How does a small helical protein grip a surface where greasy loops lie beside polar side chains and exposed backbone? That was the problem posed by this site on a DUF2147 domain-containing protein from Betaproteobacteria.

Target sequence: MTLLSLHHRSGRAFAAVLLFATAFTAQAQPSSAAADPRGRWITANGNLEVEVAPCGAALCGTVTKVLGNRSMAPGGGDMQAADKRPALGMTLLKDFAPVDATADPARPPTEWAGEIYNRENGKTYRCNMSVSTAGNAAGELLLHAYVGLPLFGKTQRWVRVASND

The starting design, a 90-residue minibinder: QSAEELERARQELLKLLRRELKKGPEMGFSPEFIRKAAKILDMAEKGADVADLIEELDELFDLAESPLEKQMAYGIMQLIRVIAQLEIMQ

Folding the sequences together gives this model.
């Protein structure tokens, strides 16, 4: 009766291998890349993918994909945009310049100021831009748009698209 | 804050501020302050641009002399903040 000894040995060997699988949970360090506003982002309403990239000495954001057509107005529904042009290729974020730039390359900018365009109402707003990793290690793009003073404004949060090519 | 929550806040603030402004003479509000405040509330109800509302609000604060007038002007400022958020959100 040799079947009992074979079952006993295989059970112990398998358990030891699983303990080392947890050693590959890499310590994901928040990197300067996670705090970088450049890259691809999904807009707060989920309708658009926007690429933030250099435009001269500033940053701009251009629509790279159309994902939906949801209105953010009370009641929701499909958006009836004031701007009837195709969203694809449209500049939504314009001329975002650093507000805290220094000559020191070890202290990169953390905040930008520029303009955001809202295609639904056809209006352009002054806007401050930054990246937060507090609620999401991959980063959220914080866009505070306002009229006159920042007190008369609202913050949107855009979610980073994972890199894939 | 959802757009529905902001719209409810706008409606509730507008109703409250109109009700309190009707008490303006008994609260010692100047006639000039009352007229400007009423103009702002009418503009807000009719959907005036936020930039125009802010300009009128600045003038309202210049007219506010008493603590209660300043409190009313602060309340109108909160209404305009809600309207700005609704405009920007759309």
């Amino acid at each position: 009766m040799t079947l009992l000894s074979l079952h006993h040995r295989s059970g112990r060997a398998f358990a030891a291998v699983l303990l080392f699988a947890t050693a590959f949970t890499a310590q994901a360090q928040p990197s300067s890349a996670a705090a970088d506003p450049r890259g691809r982002w999904i807009t707060a309403n989920g309708n658009l993918e926007v690429e933030v990239a250099p435009c001269g000495a500033a940053l701009c954001g251009t629509v790279t994909k159309v994902l939906g057509n949801r209105s953010m107005a009370p009641g929701g529904g499909d958006m009836q945009a004031a701007d009837k042009r195709p969203a694809l290729g449209m500049t939504l974020l314009k001329d975002f310049a650093p507000v805290d730039a220094t000559a020191d390359p070890a202290r990169p900018p953390t905040e930008w100021a520029g303009e955001i365009y809202n295609r639904e109402n056809g209006k352009t707003y002054r806007c401050n831009m930054s990246v937060s990793t507090a609620g999401n290690a991959a980063g959220e793009l914080l866009l505070h748009a306002y009229v006159g003073l920042p007190l008369f404004g609202k913050t949107q949060r855009w979610v980073r698209v994972a890199s894939n090519d | 804050q959802s757009a529905e929550e902001l719209e409810r806040a706008r409606q509730e603030l507008l109703k409250l501020l109109r009700r309190e402004l009707k008490k303006g003479p008994e609260m010692g509000f100047s006639p000039e302050f009352i007229r400007k405040a009423a103009k702002i509330l009418d503009m807000a109800e009719k959907g005036a641009d936020v930039a125009d509302l802010i300009e009128e609000l600045d003038e309202l604060f210049d007219l506010a002399e008493s603590p209660l007038e300043k409190q009313m002007a602060y309340g109108i400022m909160q209404l305009i903040r809600v309207i700005a958020q609704l405009e920007i959100m759309q």

All structures and outcomes here were computed, with binding judged from the predicted interface rather than measured. Each candidate was built on the baseline, the best design up to that point, and compared with it.

The first candidate was I88W. In binder helix 4, I88 nestled against target Y125, A145, Y146 and G153, and its backbone hydrogen-bonded to target N118. With tryptophan introduced, predicted affinity fell sharply. No reliable pose emerged, suggesting that the large ring did not fit this recess.

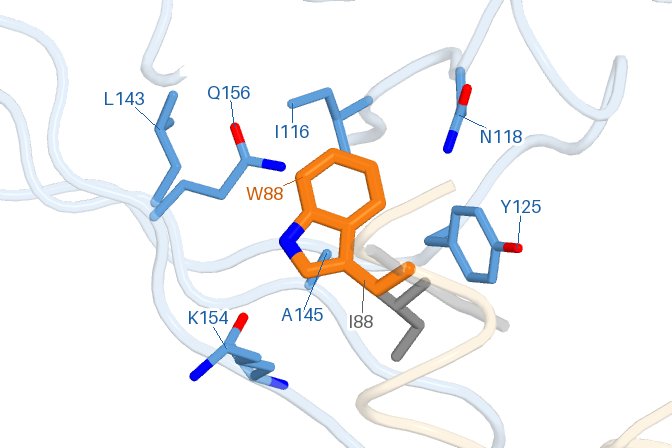
Binder I88W near target Y125, A145 and K154, with the old side chain gray, the new one orange and target residues blue. Here and below, any dashes link polar atoms that lie close in one sampled model; the text counts only contacts that most of the models share.

I54T/Q85L/M89L changed I54 in helix 3, which touched target V147 and F152, and two helix 4 residues resting on target K154. For this variant, computed affinity declined steeply. The binder could not be placed with confidence; a polar threonine facing hydrophobic partners was one possible cause.

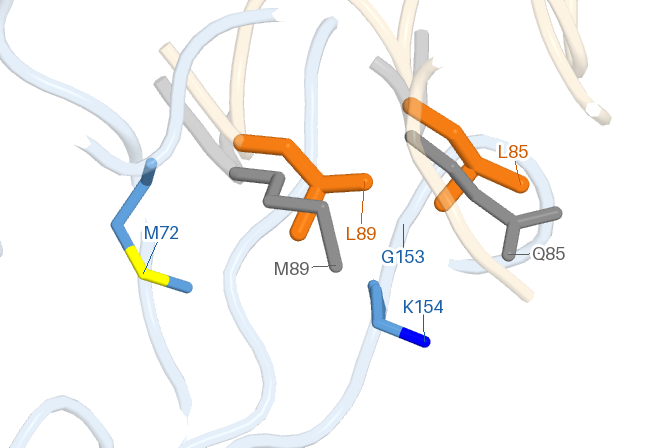
Binder Q85L and M89L with target M72, G153 and K154.

In E32K/Q90L, E32 of helix 2 had no lasting target contact, while terminal Q90 touched target A73 and hydrogen-bonded through its backbone to N118. The pair made modelled binding about the same and was not kept. Leucine preserved both contacts, so neither seemed to require glutamine.

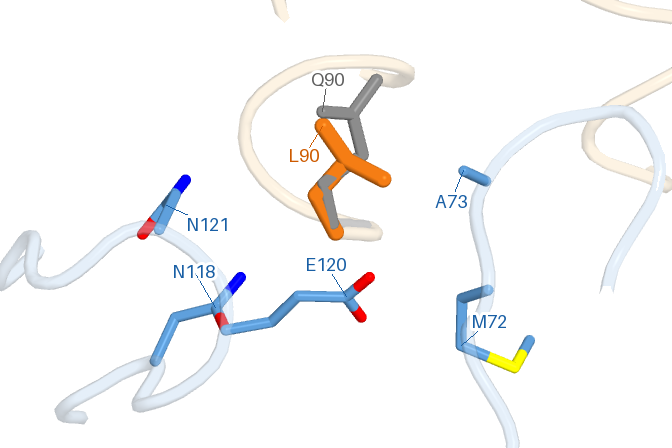
Binder Q90L near target A73 and N118, with the old binder laid onto the new pose.

I54V/M89E altered the binder's contacts with target V147 and F152 at position 54, and with target K154 at position 89. It was predicted to hinder binding severely. No dependable pose remained, even though glutamate beside lysine might look like an easy salt bridge.

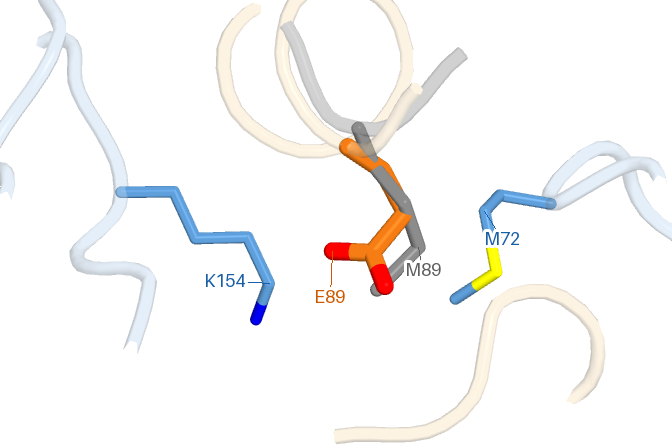
Binder M89E with target M72 and K154.

L86W enlarged a helix 4 residue that only grazed target P74. The predicted interface was worse than the baseline's. Binder W86 and E4 now leaned on target P74, and binder A3 reached target A73, but Q90 lost its own hold there. The added bulk may have unsettled the fit along this loop.

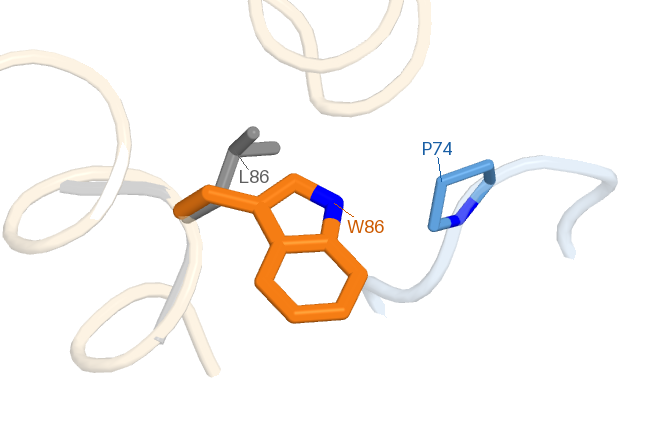
Binder L86W beside target P74.

R19E/E20D/D58F replaced residues in helices 1 and 3 that had no consistent contact with the target. With these substitutions, predicted affinity rose, and the candidate became the baseline. F58 settled against target L149, and binder Q85 gained a hydrogen bond to the backbone of target G153. Covering a leucine with an aromatic ring plausibly helped, though that substitution was never tested alone.

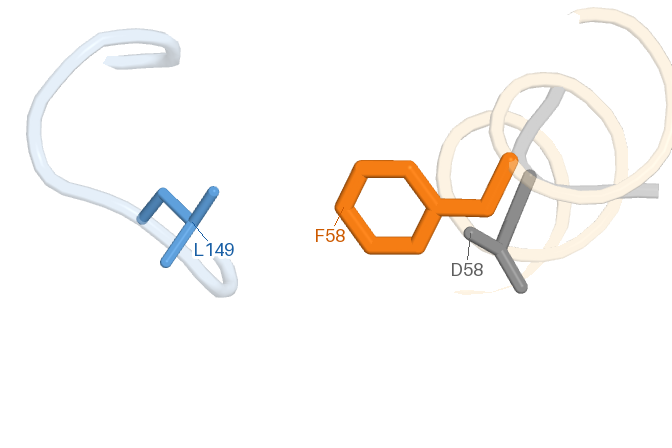
Binder D58F beside target L149.

Next came I54N/I80L/Q85R. Both isoleucines touched target F152, I54 also met V147, and Q85 engaged target G153 and K154. Computed affinity dropped far below the baseline's. There was no trustworthy pose, perhaps because asparagine's amide is costly to bury against hydrophobic side chains.

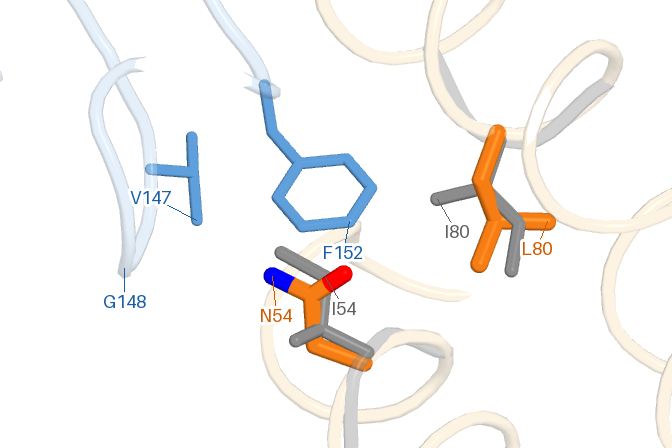
Binder I54N and I80L near target V147 and F152, with the variant laid onto the earlier pose.

E7L/L57A/A84N changed E7 in helix 1, which rested on target P74, and two residues from helices 3 and 4 that flanked target F152. It made predicted binding weaker. The binder adopted a different pose: L7 lost steady contact, A57 still touched target F152, and N84 met target L151 instead. Reshaping the surface around the phenylalanine may have driven the shift.

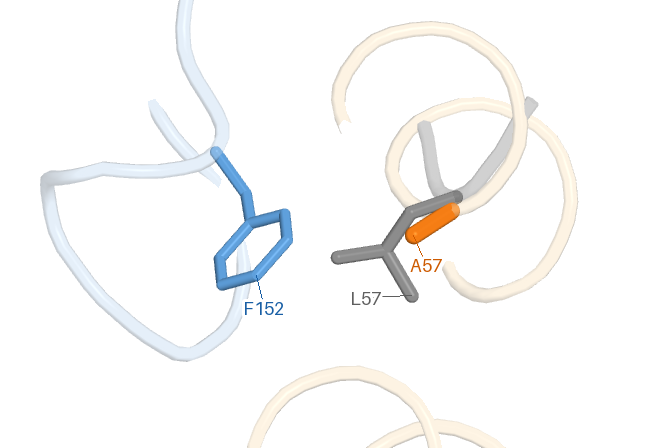
Binder L57A near target F152, with the old binder laid onto the new pose.

Q85H/E87G involved the polar contacts of helix 4. Q85 engaged target G153 and K154, while E87 formed a salt bridge with target K123 and hydrogen bonds to Y125 and, through its backbone, N121. The pair was predicted to hinder binding greatly. H85 kept its partners, whereas G87 offered only backbone hydrogen bonds, to target N118, N121 and Y125. Losing the carboxylate, along with glycine's tendency to loosen helices, was the likelier cause.

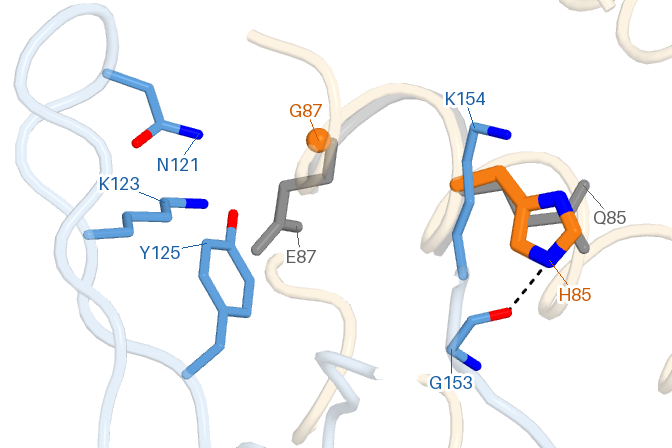
Binder Q85H and E87G with target K123, Y125, G153 and K154.

I54V alone trimmed a carbon from the side chain spanning target V147 and F152. The modelled interface came out worse than the baseline's. Valine reached only F152, and binder Q85 lost its hydrogen bond to target G153. Isoleucine's extra length was apparently needed to bridge the two hydrophobic residues.

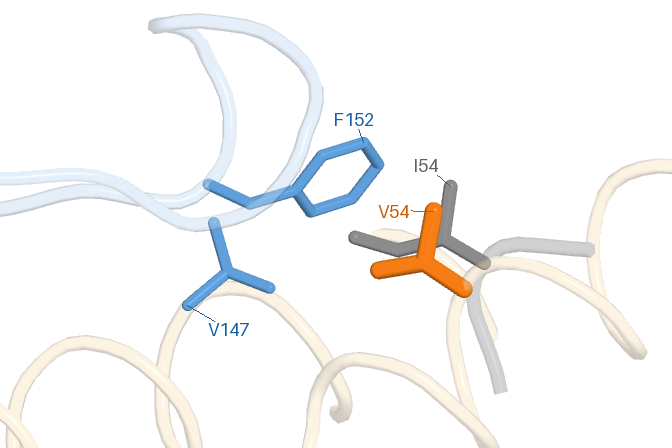
Binder I54V with target V147 and F152.

In A51M/I80Y/Q90E, A51 of helix 3 had just brushed target V147, I80 touched target F152, and Q90 met target A73 and N118. With all three introduced, predicted affinity fell sharply. M51 lay against target V147 and G148, and Y80 retained its partner, but E90 left target A73 and binder Q85 lost its hydrogen bond. Crowding by the two larger side chains may have contributed.

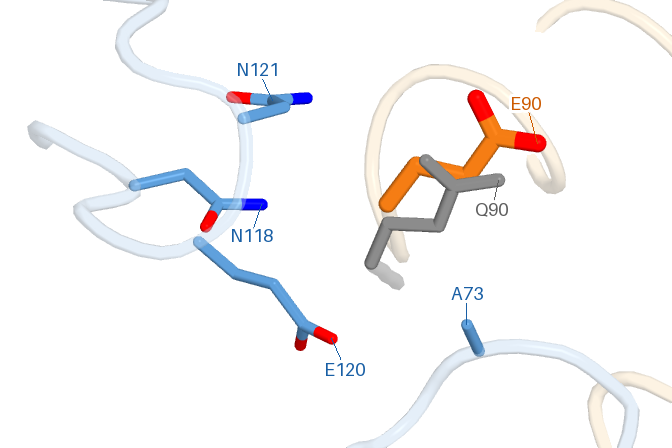
Binder Q90E with target A73, N118, E120 and N121.

A3V/L57I/F58T changed residues touching target P74, F152 and L149, respectively. For this variant, computed affinity held roughly steady, and the baseline stayed. V3 kept its contact, but I57 and T58 lost theirs, and binder Q85 lost its hydrogen bond. The contacts did not explain why these losses cost so little.

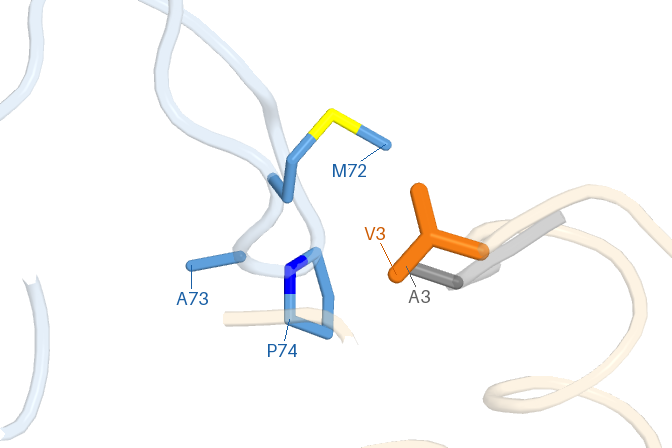
Binder A3V with target M72, A73 and P74.

R81V replaced a helix 4 arginine that lay across target L151 and F152 and hydrogen-bonded to the L151 backbone. It made predicted binding stronger and was carried forward. Valine kept both hydrophobic contacts without the hydrogen bond, while binder E7 slipped off target P74. A compact nonpolar group probably suited this greasy patch better than a flexible, charged one.

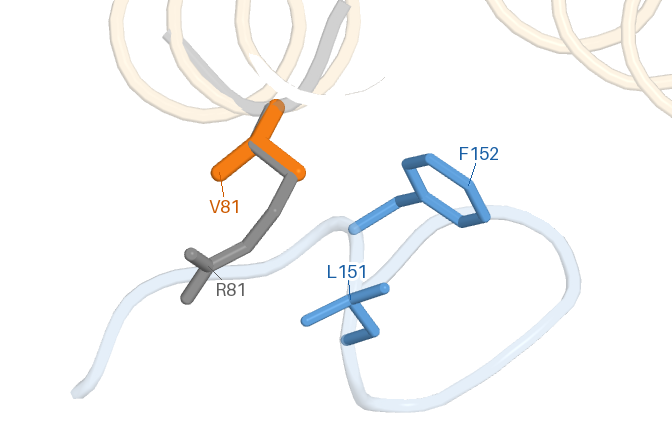
Binder R81V with target L151 and F152.

M77Q/I80V/Q90L altered M77 in helix 4, which touched target L151 and F152, along with I80 on target F152 and Q90 on target A73. The combination was expected to hinder binding. Q77 and V80 kept their partners, while L90 moved to target I116 and N118. A polar amide at position 77 may have been a poor match for its hydrophobic neighbors.

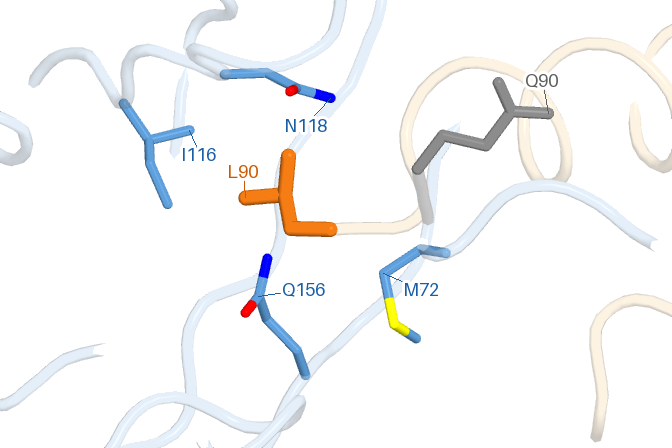
Binder Q90L near target I116 and N118, with the old binder laid onto the new pose.

M77I/Q85H/I88R ran along helix 4, where M77 met target L151 and F152, Q85 met target G153 and K154, and I88 filled the recess by target Y125. The predicted interface was far worse than the baseline's. No convincing pose was found, plausibly because arginine brought both bulk and charge into that recess.

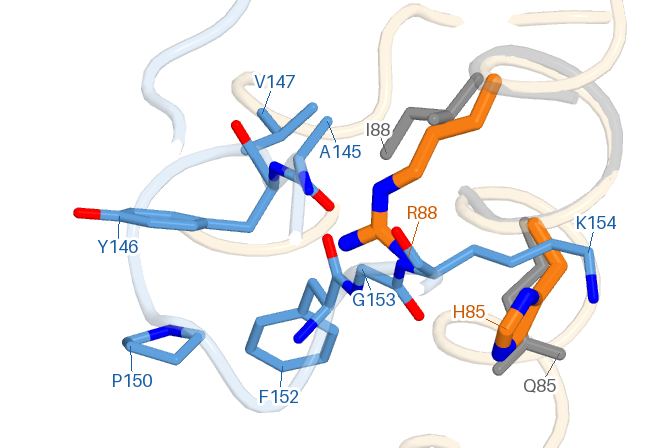
Binder I88R and Q85H near target A145, Y146, G153 and K154, with the variant laid onto the earlier pose.

I80V by itself shortened a side chain touching target F152. With valine introduced, modelled affinity was about unchanged, and the substitution was not retained. The contact survived, and binder E7 regained target P74. This pointed to M77Q, Q90L or their combination with I80V as the source of that earlier decline.

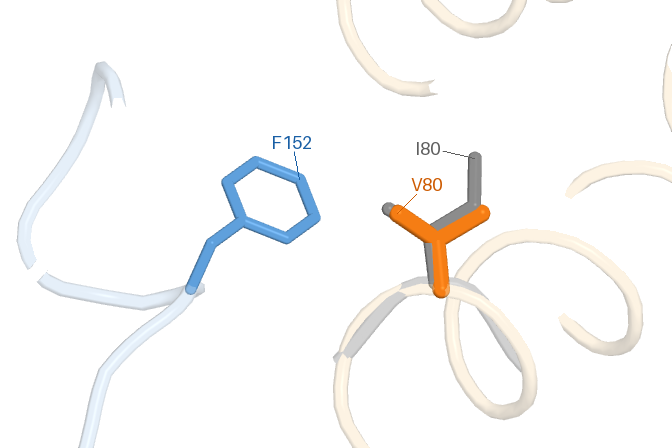
Binder I80V beside target F152.

G75D/I83A changed two residues in binder helix 4, neither in sustained contact with the target. For this variant, predicted affinity improved, making it the baseline. The new residues made no steady contact either, but binder E7 returned to target P74, binder D49 formed a salt bridge with target K123, and binder F58 left target L149. The benefit was presumably indirect, perhaps through a change in how the helices sat together.

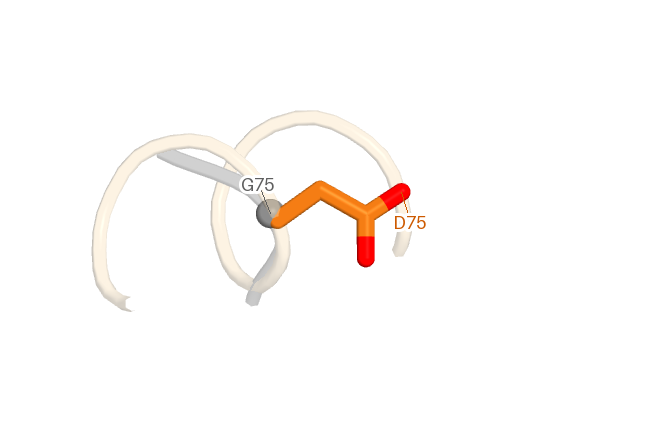
Binder G75D, with no target residue close enough to draw.

D49W/E87T/I88T replaced loop residue D49 and helical E87, both salt-bridged to target K123, as well as I88 in the recess by target Y125. It made computed binding much weaker. The binder had no well-defined placement, consistent with losing charge pairing and hydrophobic fit together.

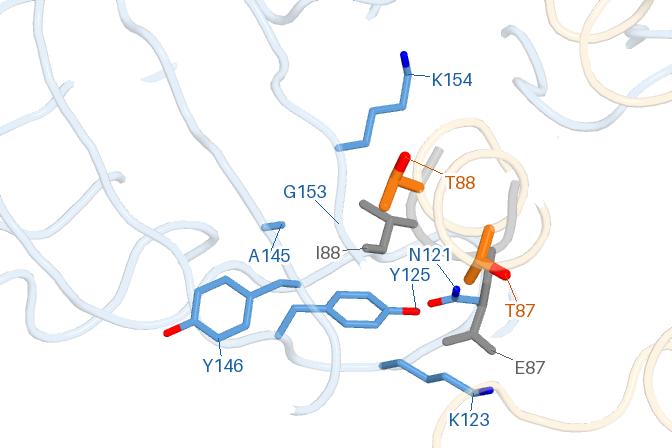
Binder E87T and I88T near target K123, Y125 and Y146, with the variant laid onto the earlier pose.

The best design overall carried R19E/E20D/D58F/G75D/R81V/I83A. It had a confidently modelled interface and was predicted to bind far better than the start.

Final sequence: QSAEELERARQELLKLLREDLKKGPEMGFSPEFIRKAAKILDMAEKGADVADLIEELFELFDLAESPLEKQMAYDIMQLIVVAAQLEIMQ

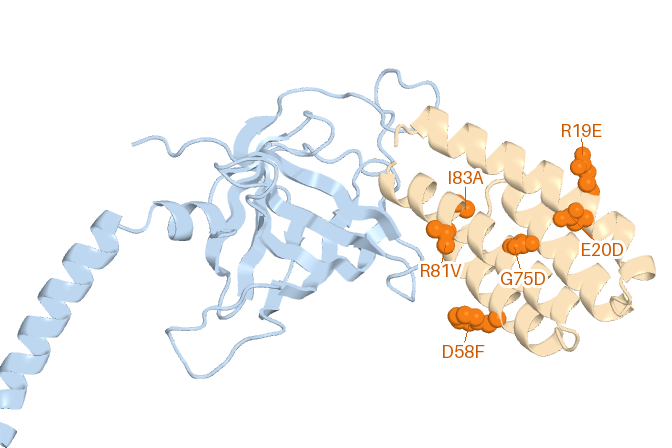
The final complex, with the target pale blue, the binder pale orange and side chains that differ from the start as orange spheres.

Against this target, the predictions favored a hydrophobic cradle for its V147, L151 and F152, built from binder V50, I54, L57, M77, I80, V81 and A84. Position 54 did best with isoleucine's reach, position 81 preferred valine to arginine, and position 80 tolerated either isoleucine or valine. The contact from binder F58 appeared dispensable.

Beside the cradle, they favored isoleucine at binder position 88 for the recess by target Y125, acidic residues at 49 and 87 facing target K123, and retaining Q85 and M89 against target K154. They disfavored tryptophan at 86 or 88. On the less certain evidence of combined substitutions, they also argued against putting polar side chains into the cradle or the recess, and against removing the carboxylate at 87.